# A helical minibinder for a molybdenum ABC transporter ATP-binding protein

Target sequence: MSGENRPDIKTLASLVFEDGERANFIVEAFVAELSAEGYRLGGVIQLTEAAQSCDCRDTELRNVETGQTFSILQDLGRQSQSCRVDPGAIARAAGEIAGALERSPDLLFINRFGKLEIEGKGLYAEIGAAAMAGVPTLVCVPMRFLGAWRNFTMGLDEELPCSAEALRRWWSAFAVGGAVATIRAGAAS

Starting binder sequence: MSRARRARRLEQQLRFARLFYRFVIERREAADSGDDEAEREAEAELRRLEAKIRRLERELAELQ

Computed backbone of the complex, before any changes:
């Protein structure tokens, strides 16, 4: 009868980007859009530097549930390395993501897959936990780490180009095919 | 969600759990040192993954 050949909706998606400011802007807008639609969001996103007076080395994260922000980079001045991540900030991000996952949000955000995760550290465990829980999850993946990401996921994720349209199409497939959309439609009734 | 769609979701979760189990095994075997704390952490993680795999397998079987 009907086409039972619809592709399976993959709960883990990667937003693959080259331009981090563009990726951050797209994700911030997506969070705002979904929040305005009444979805329960969780996790942590990276903020756009373009709306700021921040130094390029100051990377801030935002918890999408609480709105609180915090820096992920160590304040070590101009030492030789620019990508020195503060272990305490990583631990905070991991805890906030794990806590959000326990509340079963409609969509979980994990800000980055990077060098720490390639080594099995950083947010590696939280990405794995989200995937194994079946909670829709978006992870931002720098293009330069895409090979490592593919080794990590072995094709079990949905790779998205860095565009609002791709994000929305992925999310809409969930909303149409799952209980998430019906909750928003019936809010007052 | 339909029964078929729930089963496919569980299969995805199970594939991830099995994948991550292999990664923990491979990472532990690649580590040369006798770092006892790292080894205990890996063992604890493997036990958690085994429990998760068993739960997912039971849930999938119940949809038969």
């Amino acid at each position: 009868m009907s086409g039972e050949n619809r592709p399976d909706i993959k709960t883990l998606a990667s937003l693959v980007f080259e331009d981090g400011e563009r990726a951050n802007f797209i994700v911030e807008a997506f969070v705002a859009e979904l929040s305005a639609e009444g979805y329960r969001l969780g996790g942590v996103i990276q903020l756009t530097e373009a709306a700021q007076s921040c130094d390029c080395r100051d990377t801030e994260l935002r918890n999408v549930e609480t709105g609180q922000t915090f820096s992920i980079l160590q304040d070590l001045g101009r030492q030789s390395q620019s990508c020195r991540v503060d272990p305490g900030a990583i631990a905070r991000a991991a805890g906030e993501i794990a806590g959000a996952l326990e509340r079963s949000p409609d969509l979980l955000f994990i800000n980055r897959f990077g060098k720490l995760e390639i080594e099995g550290k950083g947010l590696y465990a939280e990405i794995g936990a989200a995937a194994m829980a079946g909670v829709p999850t978006l992870v931002c993946v720098p293009m330069r780490f895409l090979g490592a990401w593919r080794n990590f996921t072995m094709g079990l994720d949905e790779e998205l180009p860095c565009s609002a349209e791709a994000l929305r199409r992925w999310w809409s497939a969930f909303a149409v095919g799952g209980a998430v959309a019906t909750i928003r439609a019936g809010a007052a009734s | 969600m339909s029964r078929a769609r729930r089963a496919r979701r569980l299969e995805q979760q199970l594939r991830f759990a099995r994948l991550f189990y292999r990664f923990v095994i491979e990472r532990r075997e690649a580590a040369d040192s006798g770092d006892d704390e790292a080894e205990r952490e890996a063992e604890a993680e493997l036990r958690r993954l085994e429990a998760k795999i068993r739960r997912l397998e039971r849930e999938l079987a119940e949809l038969q």

The target is a molybdenum ABC transporter ATP-binding protein from Beijerinckiaceae. Its site combines a nonpolar patch, including Ala131, Met132, Phe152 and Leu156, with accessible backbone groups at Ile9, Met132 and Ala133. The 64-residue binder lays its first helix across this surface, while its second helix reaches target Met132.

All structures and outcomes here are computed, and none comes from a binding measurement. Each variant is compared with the parent sequence, the best design so far, and its edits are carried forward only where stated.

## 1. p.Phe16Trp

Binder Phe16, in the first helix, rests against target Leu12, Ala131 and Leu156. With tryptophan here, predicted binding is stronger, and the edit is kept. Trp16 retains those neighbours and adds target Met132, Thr153 and Asp157. The indole may fit this patch better than phenyl does, although that need not mean the position requires bulk.

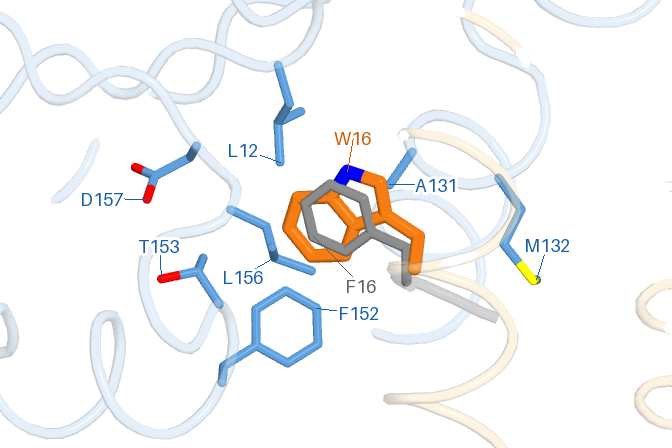
The p.Phe16Trp edit, with the old side chain in gray, the new one in orange, and target residues including Ala131, Met132 and Leu156 in blue. Throughout, dashed lines are the polar contacts of just the one model drawn; the text goes by what most predictions agree on, which may be fewer bonds.

## 2. p.Arg8Asn + p.Glu11Gln + p.Phe23Lys

Along the first helix, binder Arg8 forms a salt bridge with target Asp8, Glu11 has no steady partner, and Phe23 lies against target Phe152. The three edits are predicted to boost binding and enter the parent sequence. Asn8 still touches Asp8, and Gln11 remains free. Lys23 keeps the Phe152 contact and hydrogen-bonds to the target backbone at Asn151 and Phe152, while binder Arg9 gains a bond to the backbone of target Gly134. These bonds may outweigh the lost salt bridge, but no single edit can be credited.

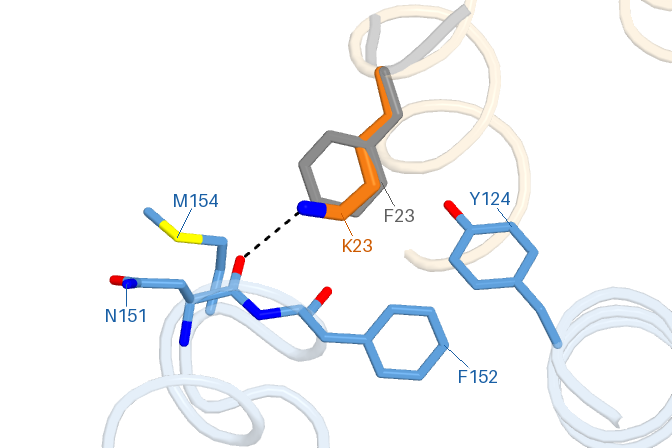
The p.Phe23Lys edit beside target Asn151 and Phe152.

## 3. p.Arg5Gln

Early in the first helix, binder Arg5 hydrogen-bonds to target Asn5 and touches Pro7. Glutamine leaves predicted binding about the same. It only grazes target Ala173 and Gly177, suggesting that the arginine's contacts contribute little.

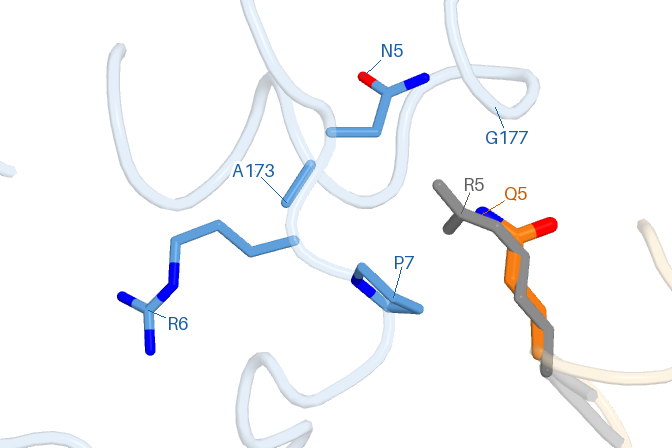
The p.Arg5Gln edit with target Asn5, Pro7, Ala173 and Gly177.

## 4. p.Ser33Gly

Binder Ser33 sits in the loop between the helices, clear of the target. Predicted binding holds steady with glycine. It makes no lasting contact either, which probably explains the tolerance.

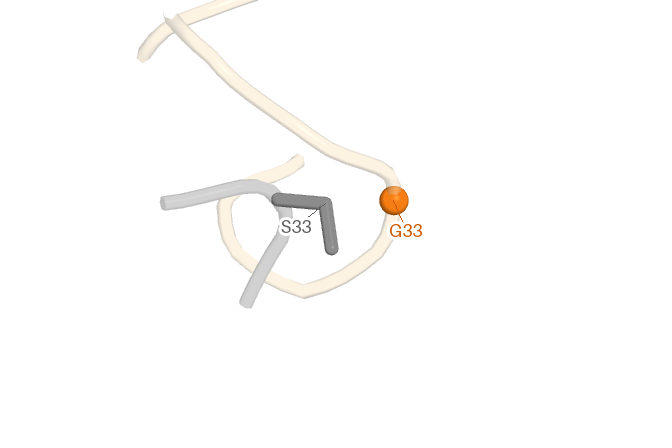
The p.Ser33Gly edit, with no target residue near enough to draw.

## 5. p.Gln12Leu

Binder Gln12, in the first helix, hydrogen-bonds to the target backbone at Ile9 and Thr11 and leans on Lys10. Leucine is predicted to diminish binding greatly. The binder shifts, bringing the new side chain against target Leu12, Ala131 and Leu156, and binder Arg9 and Gln13 lose bonds to the target backbone. Leucine's side chain cannot form hydrogen bonds, so the glutamine amide probably helped hold the helix in register.

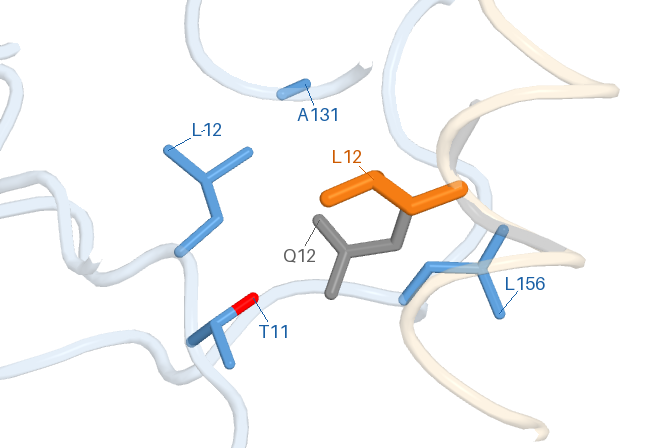
The p.Gln12Leu edit near target Thr11, Leu12, Ala131 and Leu156, with the old binder laid onto the new pose.

## 6. p.Arg5Thr + p.Phe20Met + p.Leu49Ser

Binder Arg5 meets target Asn5 and Pro7, Phe20 covers target Gly128, Met132 and Phe152, and Leu49 reaches Met132 from the second helix. Together the edits make little difference to predicted binding. Thr5 and Ser49 lose steady contact, whereas Met20 keeps the ring's partners and adds target Tyr124. Gains and losses may cancel, or all may be small.

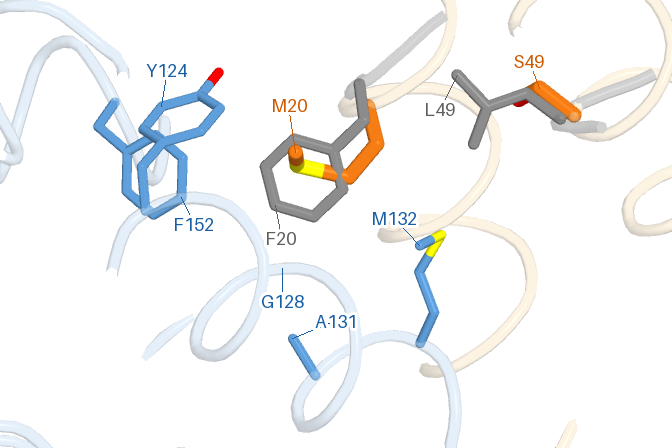
The p.Phe20Met + p.Leu49Ser edits with target Tyr124, Met132 and Phe152.

## 7. p.Leu19Tyr + p.Lys23Asp

In the first helix, binder Leu19 nestles against target Thr153, Met154 and Leu156, and Lys23 bonds to the target backbone at Asn151 and Phe152. Predicted binding is far weaker after both edits. Tyr19 merely brushes target Tyr124 and Phe152, and Asp23 has no steady contact. The ring may not fit where leucine did, and a carboxylate cannot donate hydrogen bonds to backbone carbonyls. Either edit could dominate.

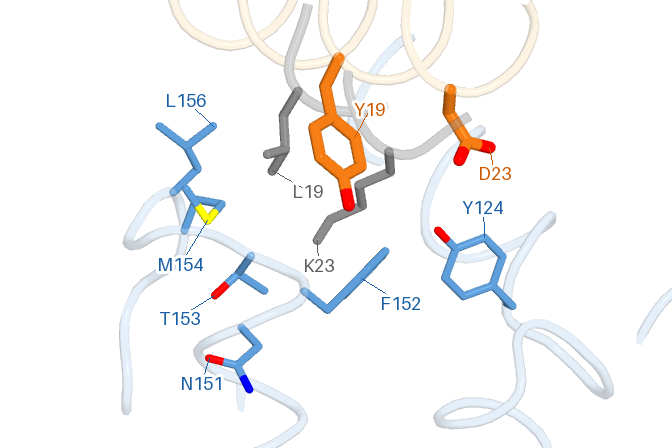
The p.Leu19Tyr + p.Lys23Asp edits beside target Asn151, Phe152, Thr153 and Met154.

## 8. p.Arg27Gln

Late in the first helix, binder Arg27 hydrogen-bonds to target Tyr124. With glutamine, predicted binding is essentially unchanged. The shorter side chain scarcely reaches the tyrosine, so this bond appears dispensable.

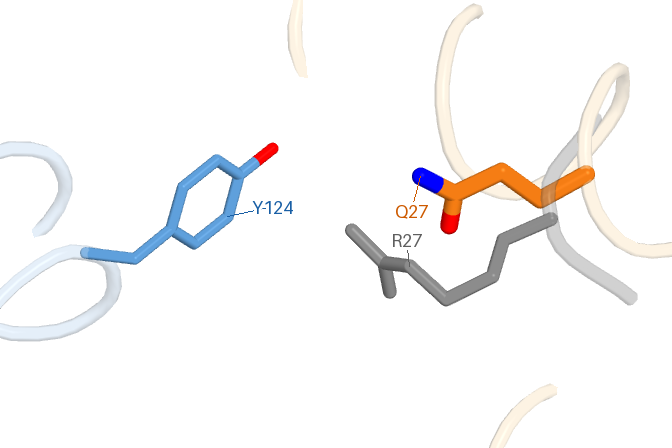
The p.Arg27Gln edit next to target Tyr124.

## 9. p.Lys52Gln

Binder Lys52 leans on target Met132 from the second helix. The edit has no clear effect on predicted binding. Gln52 only skims the methionine, which the first helix may already cover adequately.

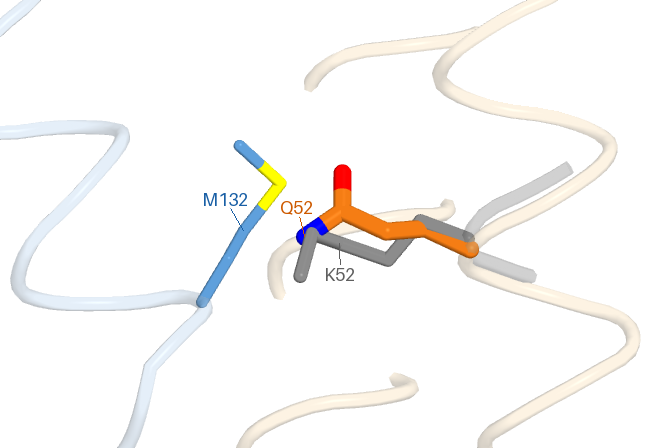
The p.Lys52Gln edit next to target Met132.

## 10. p.Asn8Ser + p.Trp16Ala + p.Phe20Met

Binder Asn8 touches target Asp8, while Trp16 and Phe20 cover the nonpolar patch around target Met132. This variant matches the parent sequence in predicted binding. Ser8 bonds to the backbone of target Pro7, Ala16 retains target Ala131, Met132 and Leu156, and Met20 adds target Tyr124. The other edits may compensate for the missing indole, or a methyl group may suffice there.

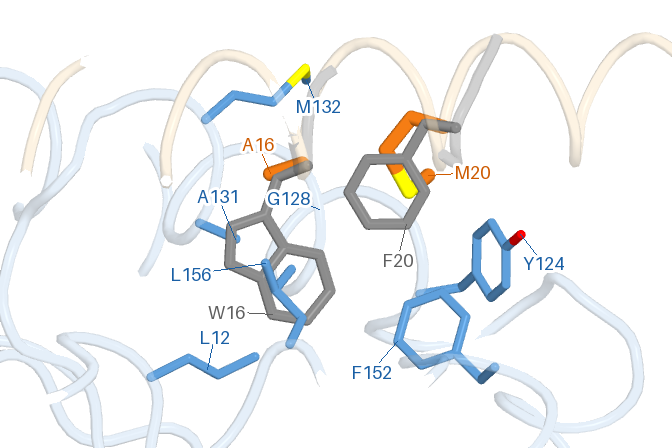
The p.Trp16Ala + p.Phe20Met edits with target Tyr124, Ala131, Met132 and Leu156.

## 11. p.Ala7Arg + p.Trp16Ala

Binder Ala7, in the first helix, has no steady partner, whereas Trp16 spans target Leu12, Ala131, Met132, Thr153, Leu156 and Asp157. Predicted binding stays level. Arg7 remains free, and Ala16 again keeps Ala131, Met132 and Leu156. Alanine's acceptance in two settings suggests that size alone does not explain the earlier gain from tryptophan.

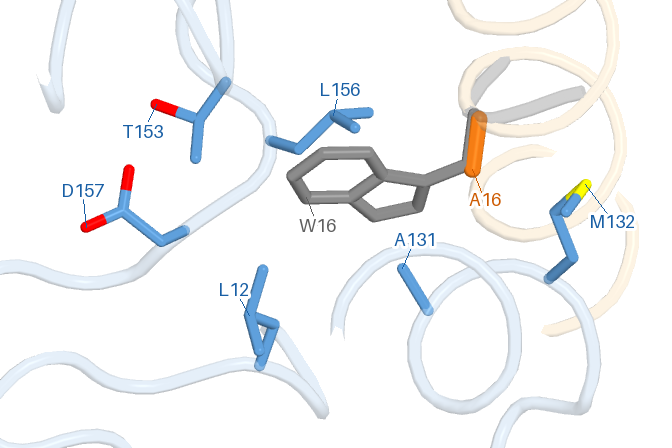
The p.Trp16Ala edit with target Leu12, Ala131, Met132 and Leu156.

## 12. p.Met1Gln

At the binder's amino terminus, Met1 lightly touches target Gly177. Glutamine is predicted neither to boost nor to diminish binding. It loses a contact that was probably too faint to matter.

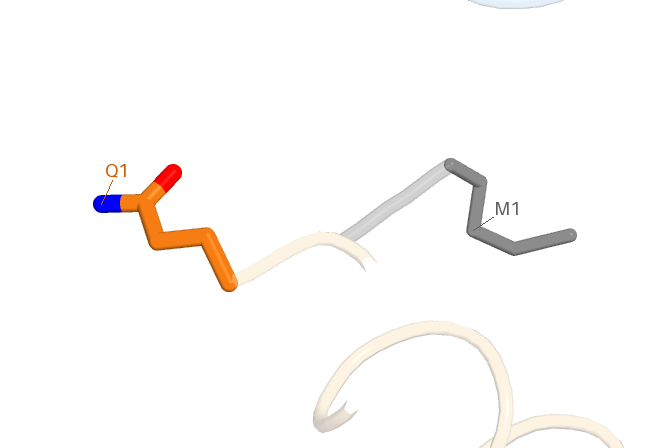
The p.Met1Gln edit, with the old binder laid onto the new pose and no target residue near enough to draw.

## 13. p.Leu19Phe + p.Lys23Val

Binder Leu19 contacts target Thr153, Met154 and Leu156, and Lys23 engages target Asn151 and Phe152. These replacements are predicted to diminish binding sharply. Phe19 only grazes Phe152, and Val23 finds no steady partner. As in variant 7, an ill-fitting ring and lost backbone bonds are plausible causes that cannot be separated.

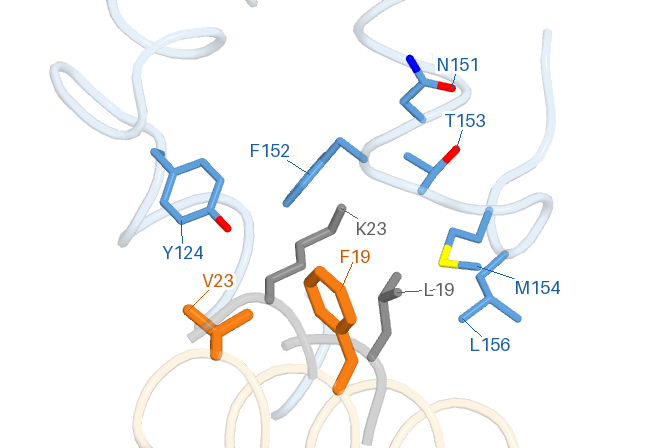
The p.Leu19Phe + p.Lys23Val edits beside target Asn151, Phe152, Met154 and Leu156.

## 14. p.Phe20Met + p.Leu56Phe

Binder Phe20 rests on target Gly128, Met132 and Phe152, while Leu56, in the second helix, makes no lasting contact. Predicted binding is stronger, and both edits are kept. Flexible Met20 extends to target Tyr124, Phe56 brushes Met132, and binder Trp16 gains Phe152, although Lys23 loses its bond to that residue's backbone. Met20 brought no net gain in variants 6 and 10, so the benefit may depend on its companions.

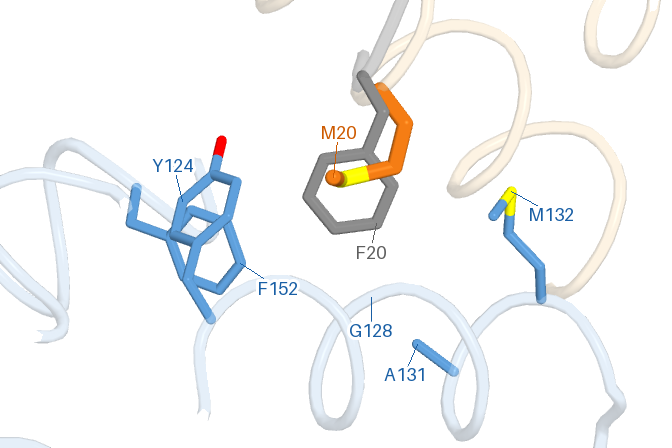
The p.Phe20Met edit with target Tyr124, Gly128, Met132 and Phe152.

## 15. p.Arg9Leu

Binder Arg9, in the first helix, touches target Thr11 and Gly134 and bonds to the latter's backbone. Leucine gives comparable predicted binding. It retains only the packing against Gly134, implying that this hydrogen bond is optional.

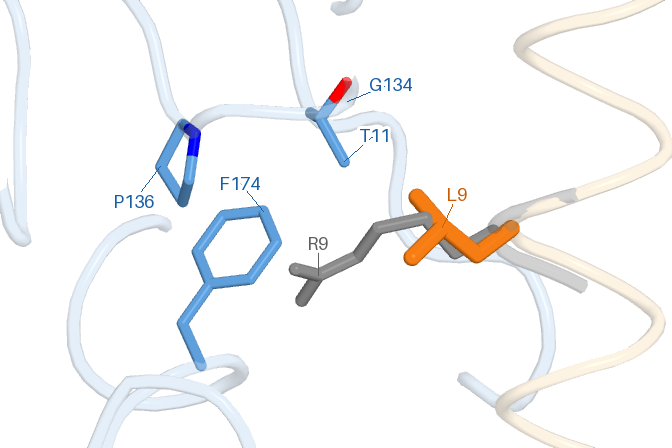
The p.Arg9Leu edit near target Thr11 and Gly134.

## 16. p.Ala17Ser + p.Arg22Pro

Within the first helix, binder Ala17 touches target Met132, and Arg22 has no steady partner. Predicted binding is weaker with this pair. Ser17 still meets Met132, but binder Met20 loses target Tyr124, and Lys23 loses its bond to target Asn151. Proline may distort the helix, and serine's hydroxyl may suit the nonpolar contact poorly.

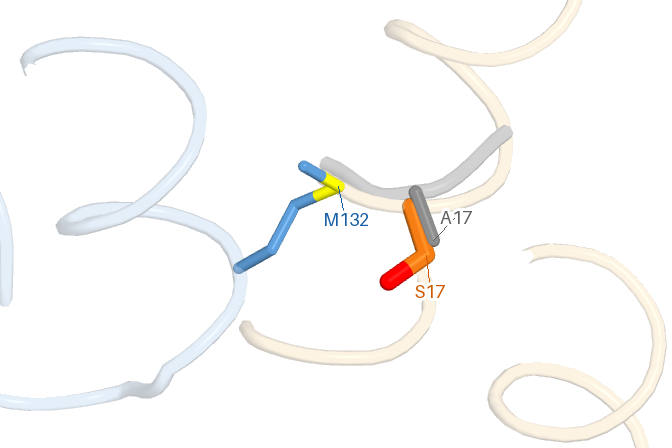
The p.Ala17Ser edit next to target Met132.

## 17. p.Arg22Lys

Binder Arg22 makes no lasting target contact. Predicted binding is much the same with lysine. It also stays free, and probably serves equally well because it preserves the charge and suits a helix.

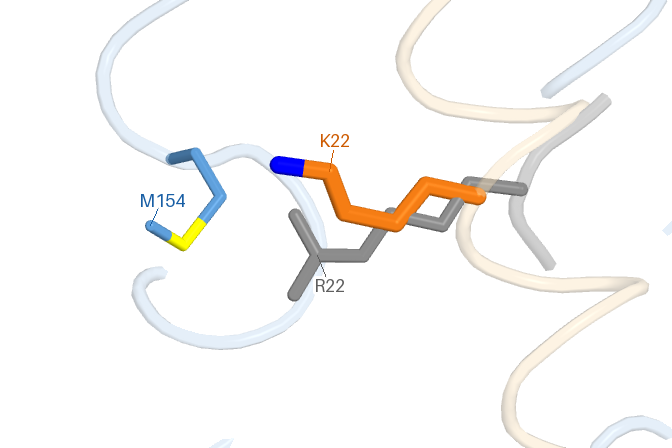
The p.Arg22Lys edit near target Met154.

## 18. p.Arg5Glu

In the current parent sequence, binder Arg5 lies against target Gly177. Reversing its charge leaves predicted binding about the same. Glu5 has no steady contact, again suggesting that this position contributes little.

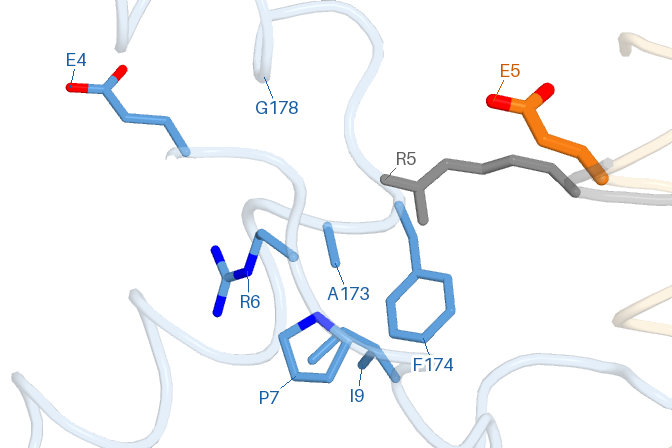
The p.Arg5Glu edit with target Glu4, Arg6, Pro7 and Phe174.

## What the target wants from a binder

The best design overall is variant 14: MSRARRANRLQQQLRWARLMYRKVIERREAADSGDDEAEREAEAELRRLEAKIRRFERELAELQ

It carries p.Arg8Asn + p.Glu11Gln + p.Phe16Trp + p.Phe20Met + p.Phe23Lys + p.Leu56Phe, and its predicted binding is far stronger than that of the starting design.

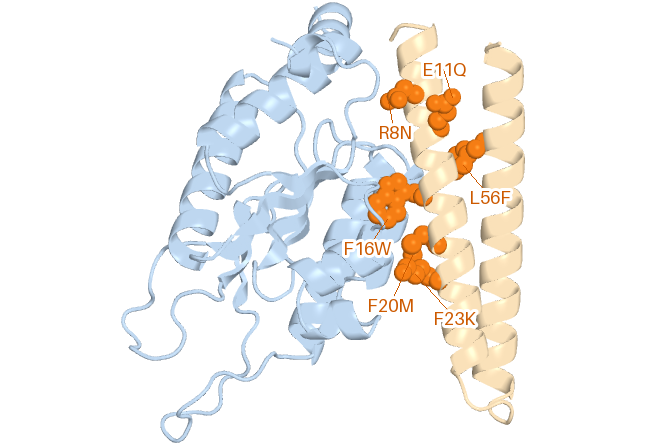
The final complex, with the target in pale blue, the binder in pale orange, and side chains that differ from the start as orange spheres.

The predictions favor an unbroken helix with a nonpolar centre flanked by side chains that hydrogen-bond to the target backbone. At one end, binder Gln12 engages target Ile9 and Thr11, and Gln13, which was never varied, engages target Met132 and Ala133. At the other, binder Lys23 reaches target Asn151. Between them, binder Trp16, Ala17, Leu19 and Met20 cover the patch around target Met132, Phe152 and Leu156. Tryptophan is preferred to phenylalanine at binder position 16, though alanine is tolerated alongside other edits, and Met20 is favored together with Phe56.

The predictions argue against leucine at binder position 12, against an aromatic residue at 19 combined with loss of Lys23, and against serine at 17 combined with proline at 22. Binder positions 1, 5, 9, 27, 33 and 52 accept the replacements tried with little change in predicted binding.